# Fitting a nanobody to a helical face of RelE

A surface that mixes hydrocarbon with charge poses a chemical problem: a binder must cover the greasy side chains without stranding charged groups away from water. Here that surface was a helical face of the addiction module toxin RelE from Atopobiaceae. Every structure and binding effect described was a computational prediction rather than a measurement.

Target sequence: MAYDVTYTEPAELDKERIVAYLVLEKQSRQAAERFLADVDHVVENLANMPKTYSAVTDGRAAEAGYRKAGFSSYVALYRVLDKTVEIDRIFHAKQDYARLL

Starting nanobody: QLQLVESGGGLVQAGGSMRLSCAASGTISLDTMGWHRQAPGKQRELVARIGFVRIYYDDSVKGRFTISRDNTKNTVYLQMNSLKVEDTAVYYCAAISYRNYGGRRIVFAYWGQGTQVTVSS

The predicted pose of the binder on its target:
Amino acid sequence: MAYDVTYTEPAELDKERIVAYLVLEKQSRQAAERFLADVDHVVENLANMPKTYSAVTDGRAAEAGYRKAGFSSYVALYRVLDKTVEIDRIFHAKQDYARLL
Amino acid sequence: QLQLVESGGGLVQAGGSMRLSCAASGTISLDTMGWHRQAPGKQRELVARIGFVRIYYDDSVKGRFTISRDNTKNTVYLQMNSLKVEDTAVYYCAAISYRNYGGRRIVFAYWGQGTQVTVSS
């Protein structure tokens, strides 16, 4: 059975911030649309195969049971809970995600 | 063609309050609206953003600024209280609209021309 995939409020705000950056500051509608399509694909994969992406191995994020799904230049940090996948943050891959938690 | 027009800026003493408005022309549904600001010599930064449900505030304005929207007038407001000299900037309205065509989500973005807010000590 498929898992429920949910976003935390910080993750929803991260997604909105990235779209706004791409479309408002970079003036690239295509990049924003590709980002949204890539997120949808990751969510679909997580619903069907929640452990398909790597576990985080270092630091507090590893201790909290985080996994990371990379797509293009971005990473979604998520956890697998009872029949639920919770996406906690979405950020650019060059960012130090330990600081974002 | 959608246009965003800001109003309400001006000069205010530190500790004072000011309300900005941004009206969008036309009947296009805007999914998010928000305010950015650019202080002299600094990069433009996000201040607050409002969608239909979710609201974001930059940490520097939390508790002092309140964003709201009136969908019947296609207008967003920024109530700024407890103003500080550091809040001095040109404030720009911004908006994003999503459209679906054949299952594909298209993203449109709009900027206003800006309104000056000056906070004197």
């Amino acid at each position: 059975m498929a898992y429920d995939v949910t976003y935390t409020e910080p993750a929803e705000l991260d997604k909105e911030r990235i779209v706004a950056y791409l479309v408002l500051e970079k003036q690239s509608r295509q990049a924003a649309e590709r980002f949204l399509a890539d997120v949808d694909h990751v969510v679909e994969n997580l619903a069907n195969m929640p452990k398909t992406y790597s576990a985080v191995t270092d630091g507090r994020a590893a201790e909290a049971g985080y996994r990371k799904a990379g797509f293009s230049s971005y990473v979604a940090l998520y956890r697998v809970l009872d029949k639920t996948v919770e996406i906690d943050r979405i950020f650019h891959a060059k960012q130090d995600y330990a600081r974002l938690l | 063609q959608l246009q965003l027009v800001e109003s309400g800026g001006g000069l205010v003493q530190a500790g004072g309050s000011m309300r900005l408005s941004c009206a969008a022309s036309g009947t296009i549904s805007l999914d998010t609206m928000g305010w950015h600001r650019q202080a002299p010599g600094k990069q433009r930064e996000l201040v607050a953003r409002i969608g239909f449900v979710r609201i974001y505030y930059d940490d520097s304005v939390k508790g002092r600024f309140t964003i709201s929207r009136d969908n019947t007038k296609n207008t967003v407001y920024l109530q700024m209280n407890s103003l500080k000299v550091e809040d001095t900037a040109v404030y720009y309205c911004a908006a994003i609209s999503y459209r679906n065509y054949g299952g594909r989500r298209i993203v449109f973005a709009y900027w206003g021309q800006g309104t000056q807010v000056t906070v004197s000590s």

Initially, the nanobody's CDR3 loop covered target Val19, Ala20, Val23, Leu24 and Leu36, while arginines in CDR2 and CDR3 paired with surrounding acids. Each variant was built on the best nanobody so far, called the template.

## 1. Positions 95 and 109

The predicted effect of mutating CDR3 alanines 95 and 109 to tyrosine was much weaker binding. Ala95 had grazed target Leu24, and Ala109 had rested against target Val23 and Leu24. The variant could not be placed reliably, perhaps because one or both rings lacked room.

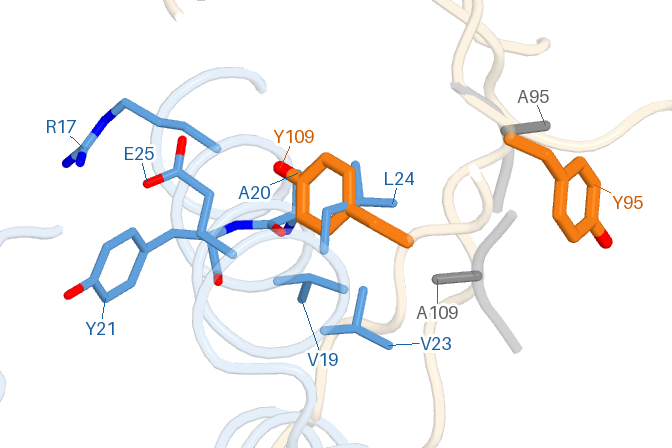
Alanines 95 and 109 to tyrosine, overlaid on the earlier pose near target Val23 and Leu24, with old side chains gray, new ones orange and target residues blue. Here and below, any dashes link polar atoms that lie close in one sampled model; the description keeps to bonds found in a majority of the models.

## 2. Positions 49 and 98

The variant combining arginine 49 to lysine with tyrosine 98 to leucine performed far worse than the template in modelling. Arg49 in CDR2 had only brushed RelE, whereas Tyr98 in CDR3 had covered target Val19 and Leu36. No dependable pose emerged. Losing the ring was a plausible cause, though neither mutation was tested alone.

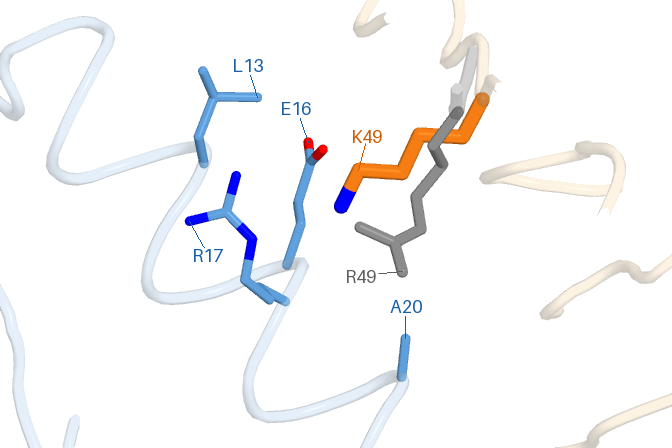
Arginine 49 to lysine, near target Glu16, Arg17 and Ala20.

## 3. Positions 49 and 54

With arginine 49 to glutamate and arginine 54 to asparagine in CDR2, the nanobody was expected to bind about equally well. Position 49 stayed marginal, while position 54 traded salt bridges to target Glu12 and Glu16 for contact with target Leu13. Those bridges appeared replaceable, and the starting template remained.

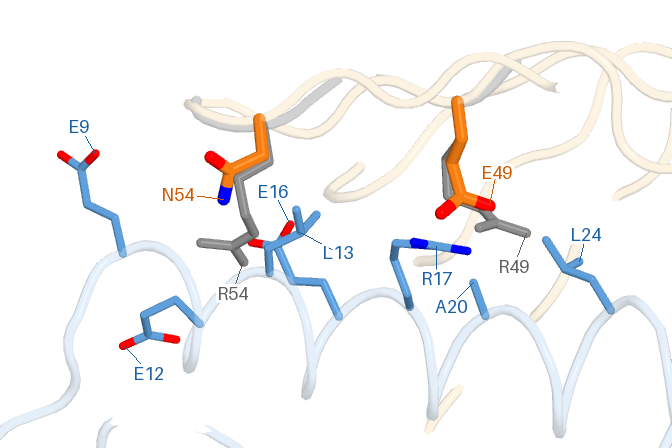
Arginine 49 to glutamate and arginine 54 to asparagine near target Glu12, Leu13 and Glu16, with the old binder overlaid on the new pose.

## 4. Position 105

Arginine 105 to tyrosine seemed to enhance predicted affinity greatly. This CDR3 arginine had touched target Leu36 and paired with target Asp40. Tyrosine lay against the target's Glu33, Leu36, Ala37 and Asp40, hydrogen-bonding to the last. Its broader footprint apparently outweighed a lost salt bridge between binder Arg104 and target Glu33. This variant became the template.

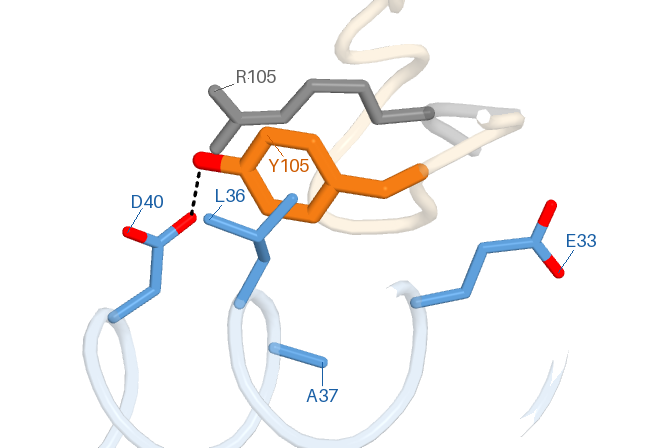
Arginine 105 to tyrosine, beside target Glu33, Leu36, Ala37 and Asp40.

## 5. Position 52

Changing phenylalanine 52 to asparagine would, by prediction, leave binding essentially untouched. Neither residue at this CDR2 position made lasting contact with RelE, and the template kept phenylalanine.

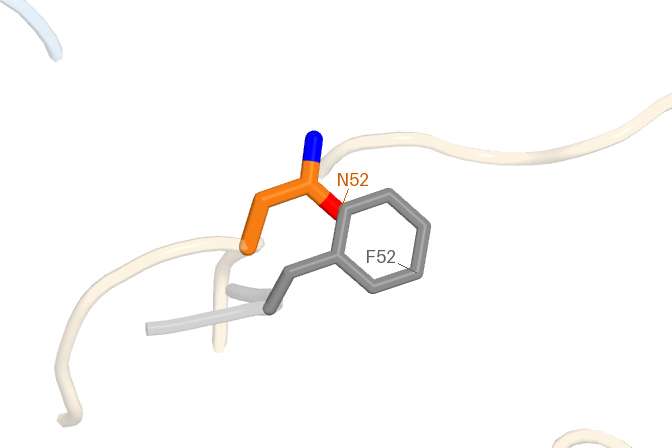
Phenylalanine 52 to asparagine, with no target residue close enough to draw.

## 6. Positions 105 and 110

For tyrosine 105 to lysine with tyrosine 110 to isoleucine, computed affinity fell far below the template's. The pair removed the ring lying over target Leu36 and another CDR3 ring that merely skimmed target Leu24. Without a trustworthy pose or separate variants, the loss could not be assigned to either.

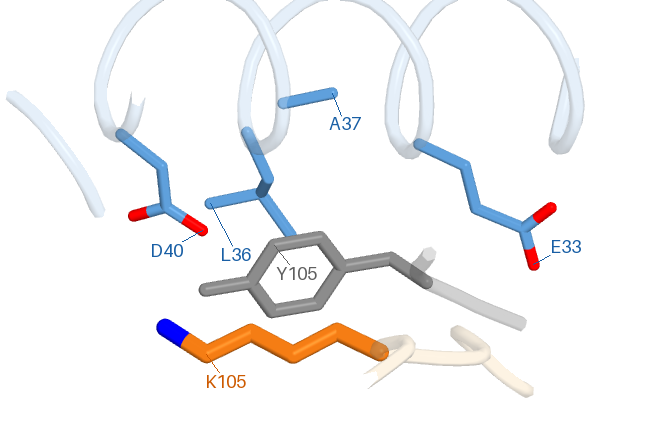
Tyrosine 105 to lysine, near target Leu36 and Asp40.

## 7. Position 54

The modelled effect of arginine 54 to histidine was neither stronger nor weaker binding. In this template, Arg54 lay against target Glu9 and Leu13. Histidine kept both contacts, reached target Glu12 and hydrogen-bonded to target Glu9. The additions brought no evident benefit, and arginine stayed.

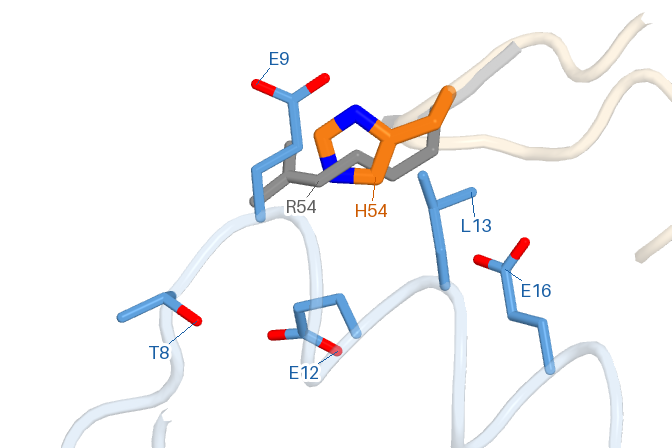
Arginine 54 to histidine, near target Glu9, Glu12 and Leu13.

## 8. Positions 54 and 56

The variant carrying arginine 54 to leucine and tyrosine 56 to aspartate was predicted to outperform the template. Leu54 nestled against target Leu13, Glu16 and Arg17, with a backbone hydrogen bond to that glutamate. Asp56 formed a salt bridge with target Arg17, whereas tyrosine had scarcely reached target Leu13.

Elsewhere, binder Arg49 paired with target Glu25 and binder Phe52 gained a backbone hydrogen bond to target Glu16, although binder Ala109 left target Val23. CDR2 seemed to have settled into a better fit, and both mutations were carried forward.

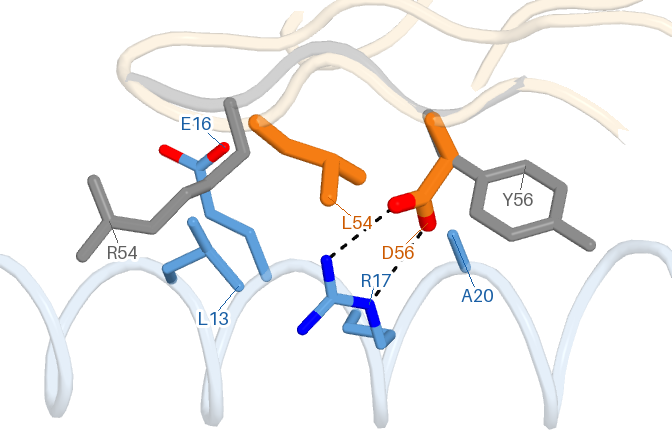
Arginine 54 to leucine and tyrosine 56 to aspartate near target Leu13, Glu16 and Arg17, with the old binder overlaid on the new pose.

## 9. Positions 96 and 105

With isoleucine 96 to valine and tyrosine 105 to arginine in CDR3, the nanobody was expected to bind far worse. The shorter Val96 lost target Ala20. Arg105 paired with target Asp40 but covered less of the helix and approached the positive charge of target Lys15. Variant 4 implicated the arginine, though valine may have contributed.

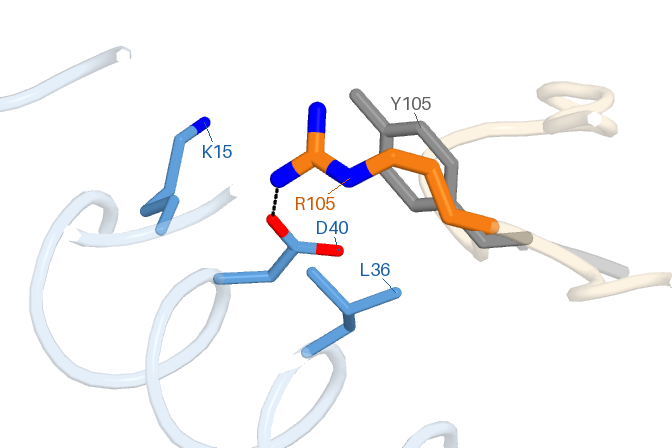
Tyrosine 105 to arginine near target Lys15, Leu36 and Asp40, with the old binder overlaid on the new pose.

## 10. Positions 53 and 54

Valine 53 to alanine with leucine 54 to valine appeared to diminish computed affinity. Both CDR2 residues kept their backbone hydrogen bonds to target Glu16, and Val54 retained leucine's partners, but Ala53 lost target Glu12 and Leu13. The smaller pair probably buried less surface.

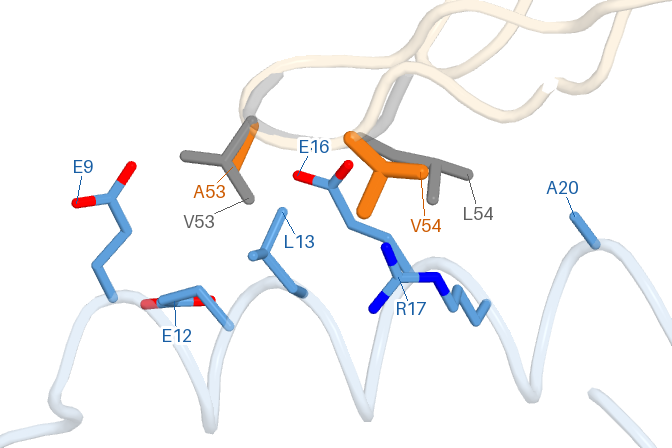
Valine 53 to alanine and leucine 54 to valine, near target Glu12, Leu13 and Glu16.

## 11. Position 54

Mutating leucine 54 to histidine would be expected to compromise binding. Histidine still met target Leu13 and Glu16 but lost the backbone hydrogen bond and the contact with target Arg17, against which binder Asp56 now leaned. A flat, polar ring apparently fitted less well than leucine, which was retained.

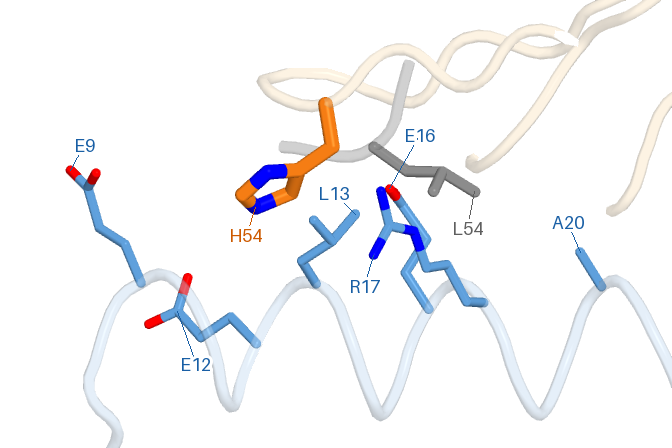
Leucine 54 to histidine, beside target Leu13, Glu16 and Arg17.

## 12. Positions 52 and 53

For phenylalanine 52 to lysine with valine 53 to arginine, predicted affinity increased relative to the template. Both positions kept their backbone hydrogen bonds to target Glu16. Arg53 gave up target Leu13, stayed against target Glu12 and formed a salt bridge with target Glu9. Positive charge plausibly suited this acidic stretch, although neither mutation was isolated. Both entered the template.

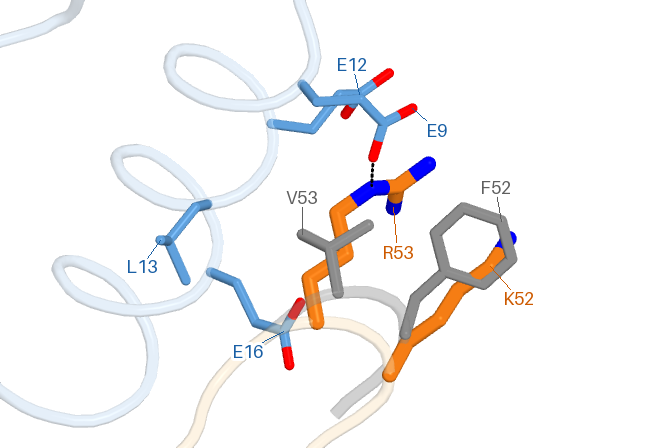
Phenylalanine 52 to lysine and valine 53 to arginine, near target Glu9, Glu12 and Glu16.

## 13. Positions 105 and 109

The computed effect of tyrosine 105 to lysine with alanine 109 to serine was roughly unchanged binding. Lys105 touched target Leu36 and paired with target Asp40. Ser109 preserved alanine's contact with target Arg29, while binder Val107 lost its own. The contacts did not explain why lysine was tolerated here when arginine had fared poorly. The template stayed as it was.

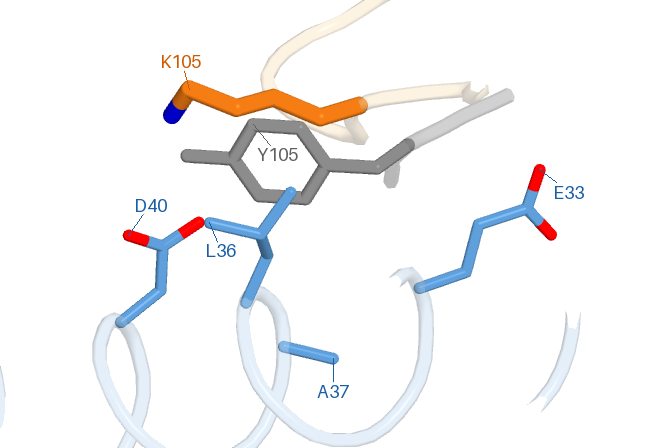
Tyrosine 105 to lysine, beside target Glu33, Leu36, Ala37 and Asp40.

## 14. Position 100

The asparagine 100 to histidine variant performed on par with the template in modelling. Either residue at this CDR3 position only grazed target Asp40, and the mutation was not kept.

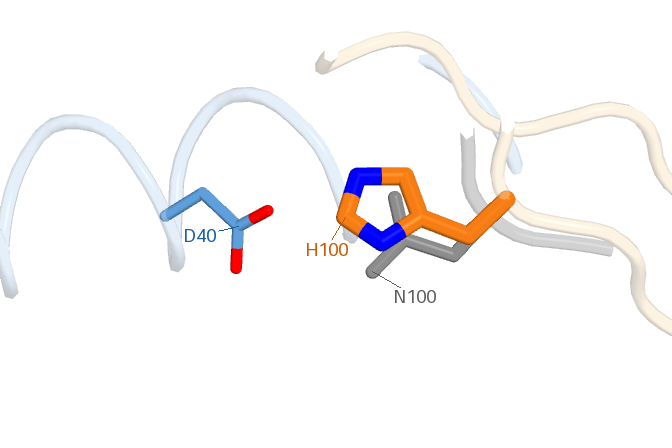
Asparagine 100 to histidine, near target Asp40.

## 15. Positions 103 and 106

With glycine 103 to serine and isoleucine 106 to valine, the nanobody was predicted to bind much as before. Both CDR3 positions remained peripheral, near target Ala37 and Glu33 respectively. Binder Tyr105 lost contact with target Glu33 at no apparent cost. Neither mutation was adopted.

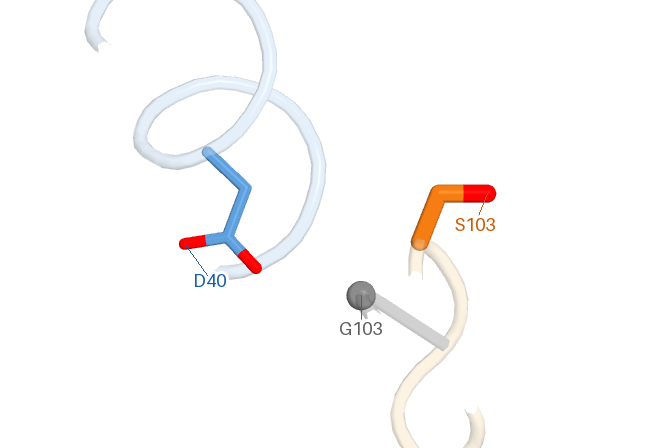
Glycine 103 to serine, near target Asp40.

## 16. Position 54

Leucine 54 to isoleucine seemed to leave modelled affinity intact. The isomer preserved the backbone hydrogen bond and the contacts with target Leu13, Glu16 and Arg17, while binder Arg53 gained target Leu13. Either branching pattern apparently fitted, and leucine remained.

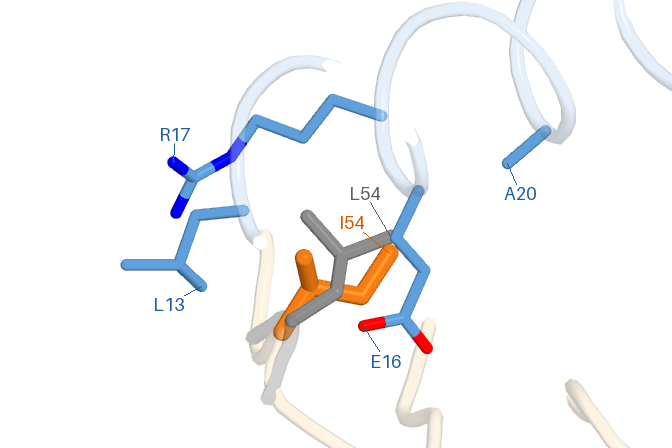
Leucine 54 to isoleucine, beside target Leu13, Glu16 and Arg17.

## What this target wanted from a binder

The best design was variant 12, predicted to bind far better than the start. Its new residues were Lys52, Arg53, Leu54, Asp56 and Tyr105.

Final nanobody: QLQLVESGGGLVQAGGSMRLSCAASGTISLDTMGWHRQAPGKQRELVARIGKRLIDYDDSVKGRFTISRDNTKNTVYLQMNSLKVEDTAVYYCAAISYRNYGGRYIVFAYWGQGTQVTVSS

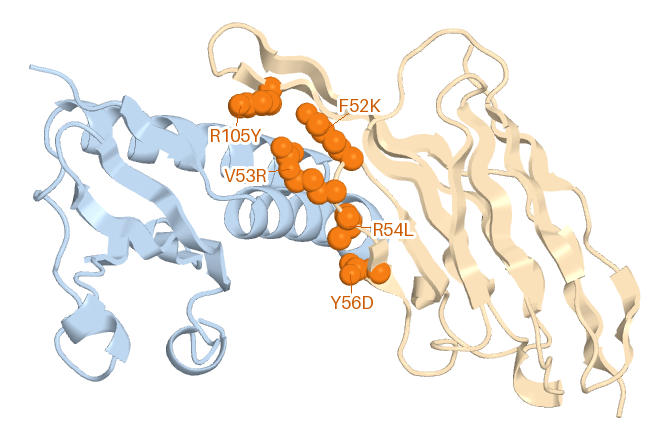
The final complex, with the target pale blue, the binder pale orange and side chains that differ from the start as orange spheres.

The predictions favored a hydrophobic center, with binder Ala94, Ile96, Tyr98, Val107 and Trp111 covering target Val19, Ala20, Val23, Leu24 and Leu36. At binder position 105, tyrosine's ring and hydroxyl were strongly preferred to arginine, although lysine was tolerated in one pairing.

In CDR2, they favored leucine or isoleucine at 54 and backbone hydrogen bonds to target Glu16. Complementary charges surrounded these: binder Arg53, Asp56 and Arg49 faced target Glu9, Arg17 and Glu25 respectively, though no single bridge's value was isolated. The mutations tried at peripheral binder positions 100, 103 and 106 made little difference.

The predictions argued against arginine at binder position 105 and histidine in place of Leu54. On the evidence of paired mutations only, they also discouraged shrinking the binder's side chains at 53, 54 or 96, removing the rings at 98 or 110, and placing bulky rings at 95 and 109.